# Minibinder replacements against an Actinomycetes alpha/beta fold hydrolase

The target was an alpha/beta fold hydrolase from Actinomycetes.

Target sequence: MSGPPPRQTASSRGGGRTPSQPSTQGHAMTTAGRLVWGRDTIAGAITQHGVGGTGRPVLFLHGWGLSARTYEPALRRLLAVGRRVYAPSLPGFGGTAPLAQDDVSLESYAEWVADYVHSANIDTPIDVVGHSFGGGVGIRLAHDAPDMVGRLILVNAIGGSAWRDGRGVVRPMAERPLWDWGFQLRNEVRPSRRAALAMPRIVREAVPNLARNPGVVWRVASMARAADLAIELATLRRRRLPVTVTWSDRDTVIPFSSFAALRAALGDPHSVIVSGGHGWLIDDARLFGQVLPDLFAERDDESTRLPAA

Starting binder sequence: MSDEDLNKLYRVAFRFLGGLIEVAIRNPKKFFKRVKKKRKKVKKAGNPGDALLLEFLDEMIKAMEKNRKDLKLDD

Predicted starting complex, target first:
Amino acid sequence: MSGPPPRQTASSRGGGRTPSQPSTQGHAMTTAGRLVWGRDTIAGAITQHGVGGTGRPVLFLHGWGLSARTYEPALRRLLAVGRRVYAPSLPGFGGTAPLAQDDVSLESYAEWVADYVHSANIDTPIDVVGHSFGGGVGIRLAHDAPDMVGRLILVNAIGGSAWRDGRGVVRPMAERPLWDWGFQLRNEVRPSRRAALAMPRIVREAVPNLARNPGVVWRVASMARAADLAIELATLRRRRLPVTVTWSDRDTVIPFSSFAALRAALGDPHSVIVSGGHGWLIDDARLFGQVLPDLFAERDDESTRLPAA
Amino acid sequence: MSDEDLNKLYRVAFRFLGGLIEVAIRNPKKFFKRVKKKRKKVKKAGNPGDALLLEFLDEMIKAMEKNRKDLKLDD
Repeated sequence: MSGPPPRQTASSRGGGRTPSQPSTQGHAMTTAGRLVWGRDTIAGAITQHGVGGTGRPVLFLHGWGLSARTYEPALRRLLAVGRRVYAPSLPGFGGTAPLAQDDVSLESYAEWVADYVHSANIDTPIDVVGHSFGGGVGIRLAHDAPDMVGRLILVNAIGGSAWRDGRGVVRPMAERPLWDWGFQLRNEVRPSRRAALAMPRIVREAVPNLARNPGVVWRVASMARAADLAIELATLRRRRLPVTVTWSDRDTVIPFSSFAALRAALGDPHSVIVSGGHGWLIDDARLFGQVLPDLFAERDDESTRLPAA
Repeated sequence: MSDEDLNKLYRVAFRFLGGLIEVAIRNPKKFFKRVKKKRKKVKKAGNPGDALLLEFLDEMIKAMEKNRKDLKLDD
């Protein structure tokens, strides 16, 4: 489950952000506290995205099969804590033009996000929030464009690549059968009123992706299943990038072993564990709002010292 | 909404979300007909606990209609 990039206005000044000339006509400034959804041509290709809010910018990257719009209730919680949100739908999803068919990789998605940030003239470094597949794109972006990402918040992210099979043996995620992956996605939608209320929104956003870009949907699923980002995570650790990791205790799509491997590769950064399934960010925006202050808390010792180990 | 109503919604939703992949691959007309038939049956039954199920089915039909050409529903 994954998503796409927004744009940023001039906010890189120290000593508090004051937009000296907020000139984003027809964008979120006219609808303060709201996301404005639209389609723009970015680097010659159609991009669907939401932009809104004021304050320090944050880039949101959505999960597989969906769109940035699917997460709108959670994105509004980012607005509520004074962030300017950029939430693009990633190539092949949400109406955003797909990448060339043979160019589907975490590297190419990260390149696309970097191009989006530059084309939208967003001040860098920018804070990045990535859910699941979008977390993997965020890791790769931070790795490949080290000056672009100032803080990375990983929500049930791919990349840990550790799965415990039926005999208790830890194996690479790529060895997990594709049918088991689909079975775990089905089991993620456990009966709850909250998840049930999100289902019509999920359908509305998922059907166009499968209709327009079925090949991309399947390639991204295969890529996300197989992703192993241990080297990139270790590099981010060595660079002392501020990273916060969030995981939900009933997530069987991203199992505990994968979460644990991802944390270990980062040097056991600050972690927030919540109650919920893989899709909690979609169906429990209230919980996201409750944990947001902790996710964005500045931890000076993490940015200037080696992690306690 | 009762636990029984919620379980029914989940069973139906997963059947039709899984079937949507079949639409992209094999027999989109037949799948679309099945979704519409299920929606008609649920509406005719008139159970108040099916309100969210009906909304799910309506959204599925609406989304498939909006993407009629890409889903090849007229082929």

All structures and changes in binding described here were predicted by computation rather than measured.

## M1E/N7M/N67I

Binding was evaluated for M1E/N7M/N67I, which was predicted to hurt it severely. In the starting binder, M1 made a backbone hydrogen bond to target R193, N7 grazed target P191, and N67 on helix 3 lay against target P208 and A211. The mutant could not be placed reliably on the target, so no single replacement could be blamed. The starting design remained the parent sequence, the best so far and the basis for the next mutant.

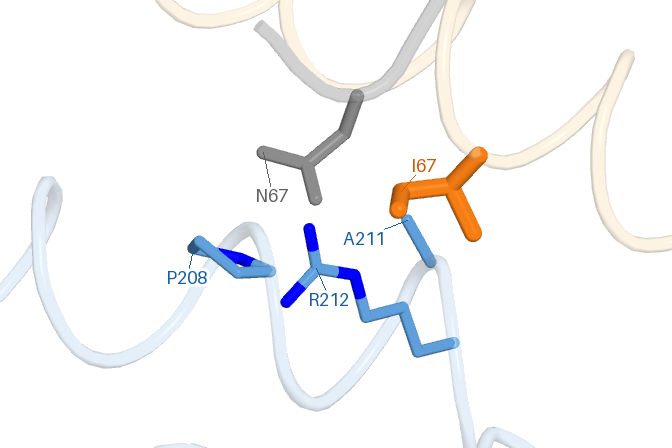
Binder N67I beside target P208, A211 and R212, with the old side chain gray, the new one orange and target residues blue. Each close-up shows one of several predicted models, with close polar atoms joined by dashes; the text goes by what most predictions agree on, which may be fewer bonds.

## N7D/A13R/D70E

With N7D/A13R/D70E, the binder was predicted to hold the target less firmly, and the mutant was discarded. Binder N7, A13 and D70 had adjoined target P191, M199 and A211, respectively, but their replacements gave no dependable binding geometry. A long, charged arginine may have fitted poorly against nonpolar M199, although its effect was not isolated.

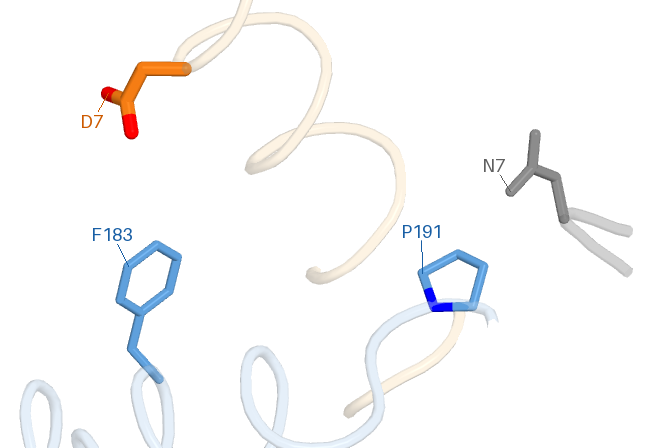
Binder N7D, overlaid on the parent sequence's pose, near target F183 and P191.

## N7K/Y10M/D70Y

Predicted affinity for the target improved after N7K/Y10M/D70Y. On helix 1, K7 met target P191 more fully than N7 had. Binder M10 gave up the tyrosine's hydrogen bonds to the backbone of target R190 and S192, but kept contact with V189, P191, A196 and M199 and added A195. On helix 3, Y70 reached target R212 as well as A211. Elsewhere, binder N67 gained a hydrogen bond to R212, and binder L17 met target V203.

Broader nonpolar contact may have outweighed the lost hydrogen bonds, though credit could not be divided. All three replacements entered the parent sequence.

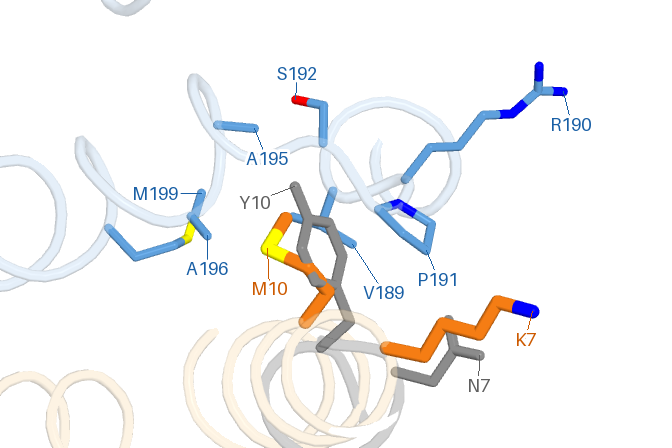
Binder Y10M and N7K with target residues including V189, P191, A195, A196 and M199.

## Y70M

Here Y70M sharply lowered predicted binding. Methionine still touched target A211 and R212, but binder N67 lost its hydrogen bond to R212, and binder L52 lost contact with target P200. The tyrosine may have held the arginine in position for N67 in a way that a flexible methionine could not. Y70 was retained.

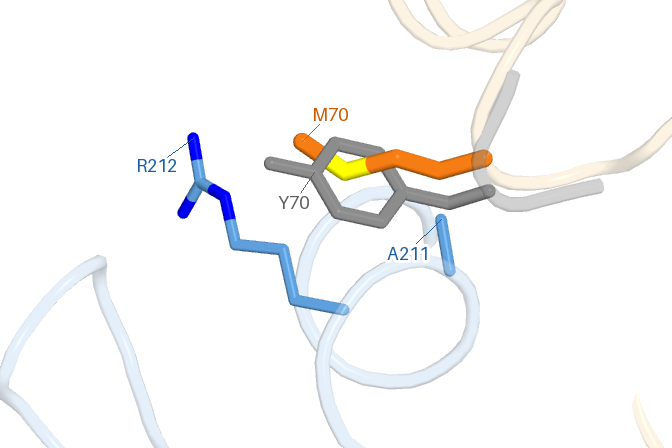
Binder Y70M beside target A211 and R212.

## L9F

In terms of predicted binding, L9F made the binder far superior to the parent sequence. This helix 1 leucine had touched only target A196, whereas phenylalanine spanned A196 and M199. Binder L17 also reached M199, and binder D3 formed a salt bridge with target R193. The larger ring probably filled the space against this nonpolar face of the target helix more completely. L9F was carried forward.

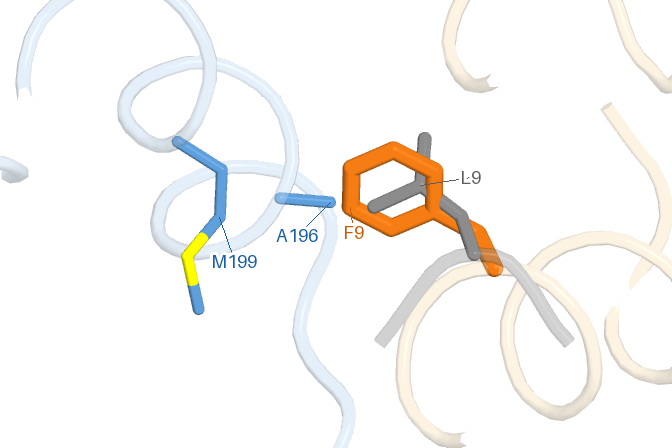
Binder L9F beside target A196 and M199.

## K66E

Following K66E, modelled binding was essentially unaltered. Neither lysine nor glutamate at this helix 3 position made lasting contact with the target, which probably explained why the charge reversal mattered little. It was not adopted.

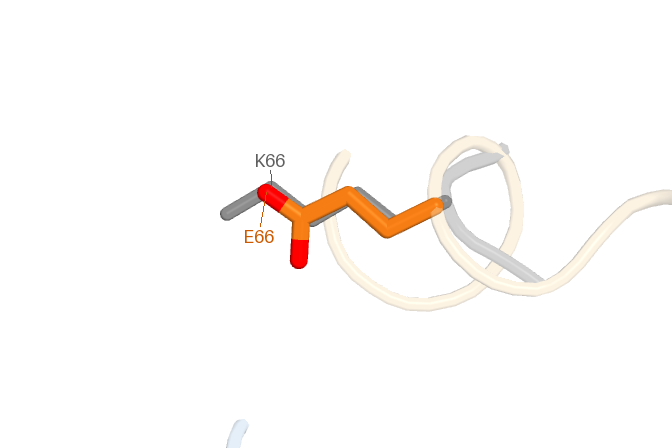
Binder K66E, with no target residue near enough to be drawn.

## F14N/E59Q/K66E

Binding was evaluated for F14N/E59Q/K66E, which neither helped nor hurt appreciably in the prediction. Binder F14 had rested against target R186, V189 and M199, while N14 only brushed the latter two. Binder Q59 stayed on target P200 but lacked the glutamate's salt bridge to R204, and binder E66 remained out of contact. The salt bridge from binder D3 to target R193 also disappeared. These losses did not explain the steady outcome, unless the interactions had contributed little. The parent sequence was kept.

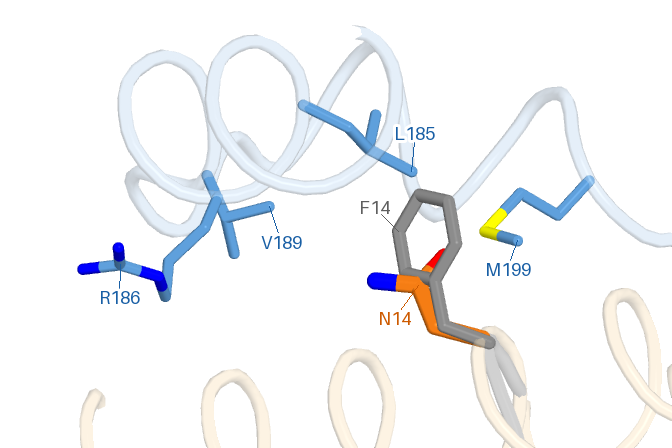
Binder F14N near target L185, R186, V189 and M199.

## N67Y

With N67Y, the binder was expected to hold the target much less firmly. Tyrosine touched target P208, A211 and R212 but did not reproduce the asparagine's hydrogen bond to R212. Binder D3 and I25 also lost their interactions with target R193 and W218, respectively. As with Y70M, the decline accompanied loss of that hydrogen bond, suggesting that a compact polar side chain suited position 67. N67 was retained.

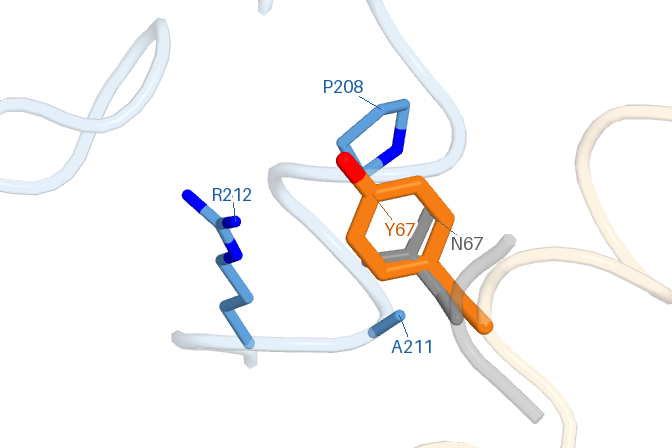
Binder N67Y beside target P208, A211 and R212.

## L6I/F9I/L17V/E55W

Computed affinity after L6I/F9I/L17V/E55W was greatly reduced. In the parent sequence, L6 covered target P191, S192 and R193, while binder F9, L17 and E55 together covered target A196, M199, P200 and V203. The mutant had no reliable bound arrangement and was dropped. Three beta-branched residues may have weakened helix 1 or its fit, but the bulky tryptophan on helix 3 could also have been responsible.

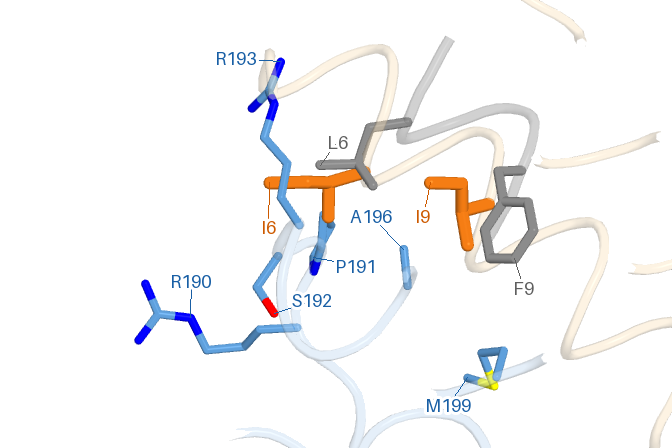
Binder L6I and F9I, overlaid on the parent sequence's pose, near target P191, S192, R193, A196 and M199.

## L52E

Here L52E lowered predicted binding steeply. Binder L52, on helix 3, had nestled against target A196, L197 and P200, and the mutant could not be positioned with confidence. Burying a carboxylate against these nonpolar residues probably cost hydration without providing a charged partner. L52 was retained.

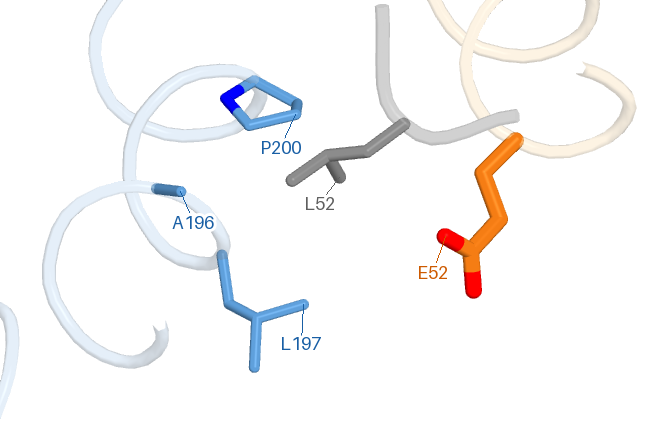
Binder L52E, overlaid on the parent sequence's pose, beside target A196, L197 and P200.

## F14N/I21L/A24M/E59Q

In terms of modelled binding, F14N/I21L/A24M/E59Q made the binder superior to the parent sequence. On helix 1, M24 reached target L210, whereas alanine had made no persistent contact. Binder L21 exchanged the isoleucine's contact with target W218 for glancing ones with W64 and L210, and binder I25 also left W218. Binder N14 only skimmed target R186 and M199, while binder Q59 touched target P200 and R204 without a salt bridge.

F14N and E59Q had already appeared in a neutral mutant, so the gain plausibly involved I21L or A24M, though neither was tested alone. All four replacements joined the parent sequence.

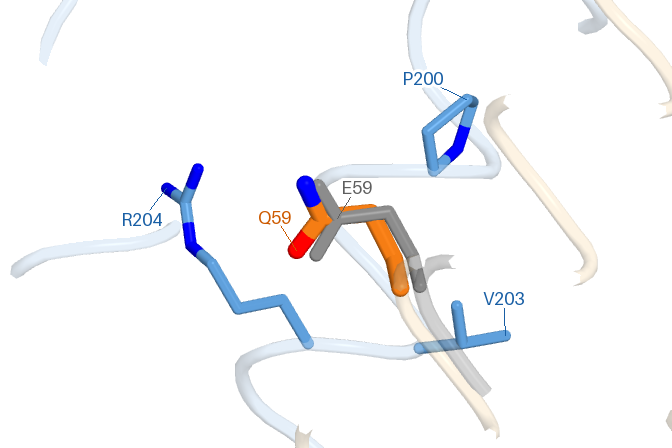
Binder E59Q near target P200, V203 and R204.

## K62E

Following K62E, predicted binding was about the same. Position 62 on binder helix 3 did not engage the target consistently with either charge, and the replacement was not kept.

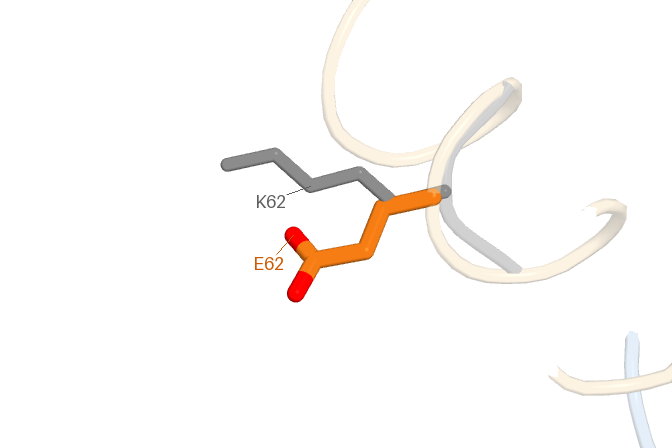
Binder K62E, with no target residue within drawing range.

## F9M/L21M/M24I/Y70M

Binding was evaluated for F9M/L21M/M24I/Y70M, which was predicted to hurt it badly. The mutant removed the aromatic rings facing target A196 and M199 at one end and A211 and R212 at the other, and altered two side chains near target L210. No trustworthy complex emerged, and the parent sequence stood. The earlier single replacements made F9M and Y70M likely contributors, without excluding the others.

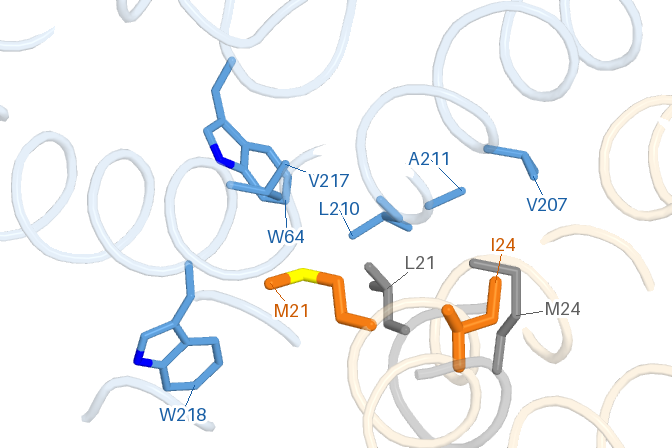
Binder L21M and M24I with target residues including W64, V207, L210 and W218.

## K66E in the updated parent sequence

With K66E, the binder was predicted to hold the target about as firmly as before. This time glutamate formed a salt bridge with target R204, where lysine had made no stable contact. Competition from water may have offset the attraction. The replacement was again left out.

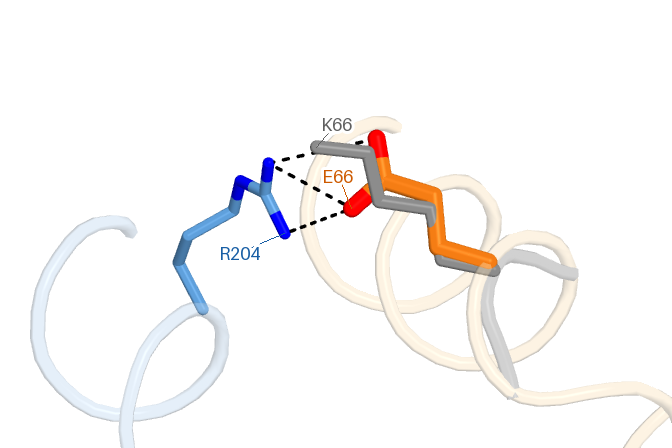
Binder K66E beside target R204.

## K7Y/L52M/Y70F

Predicted affinity after K7Y/L52M/Y70F was strongly reduced. Binder Y7 met target P191, which K7 no longer touched steadily, and binder I25 regained target W218. Binder M52, however, kept target A196 and L197 but lost P200. Binder F56 also lost P200, and binder Q59 lost target R204. Binder F70 preserved the contacts with target A211 and R212 despite lacking the hydroxyl. A poorer fit around P200 was one possible cause, but the replacements were not separated, and none was kept.

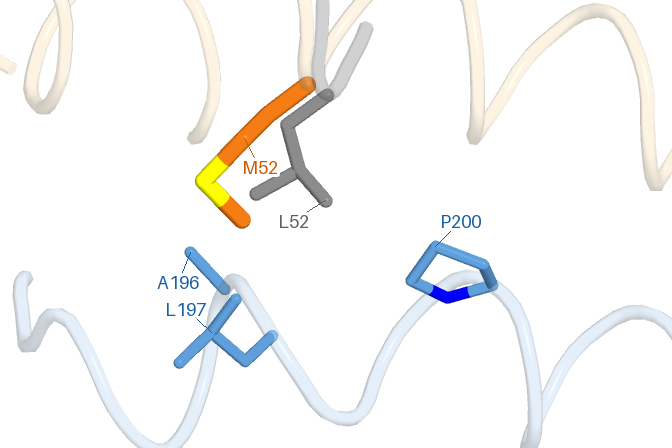
Binder L52M beside target A196, L197 and P200.

## N7K/L9F/Y10M/F14N/I21L/A24M/E59Q/D70Y

The best design combined these replacements. It was predicted to bind far better than the starting binder, with a confidently modelled interface.

Final binder sequence: MSDEDLKKFMRVANRFLGGLLEVMIRNPKKFFKRVKKKRKKVKKAGNPGDALLLEFLDQMIKAMEKNRKYLKLDD

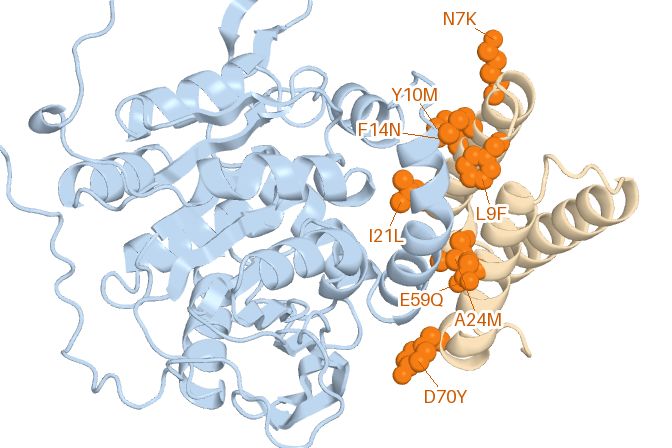
The final complex, with the target pale blue, the binder pale orange and side chains that differ from the start as orange spheres.

The predictions favored a largely nonpolar face on binder helices 1 and 3, covering the target from P191 to P214. On helix 1, this meant leucine at 6 against target P191 to R193, and phenylalanine at 9 with methionine at 10 against target A196 and M199. Hydrophobic binder residues L17, L20, M24 and I25 extended the surface past target L210. On helix 3, L52, F56, M60 and A63 followed the target from A196 to V207, while compact, polar N67 and aromatic Y70 together engaged target A211 and R212.

The evidence was clearest for binder F9, L52, N67 and Y70, each examined by a single replacement. The predictions disfavored the smaller leucine at 9, a negative charge at 52, a bulky ring at 67 and methionine at 70. Charge reversals at 62 and 66 and salt bridges to target R204 appeared to matter much less than a close nonpolar fit and the hydrogen bond to target R212.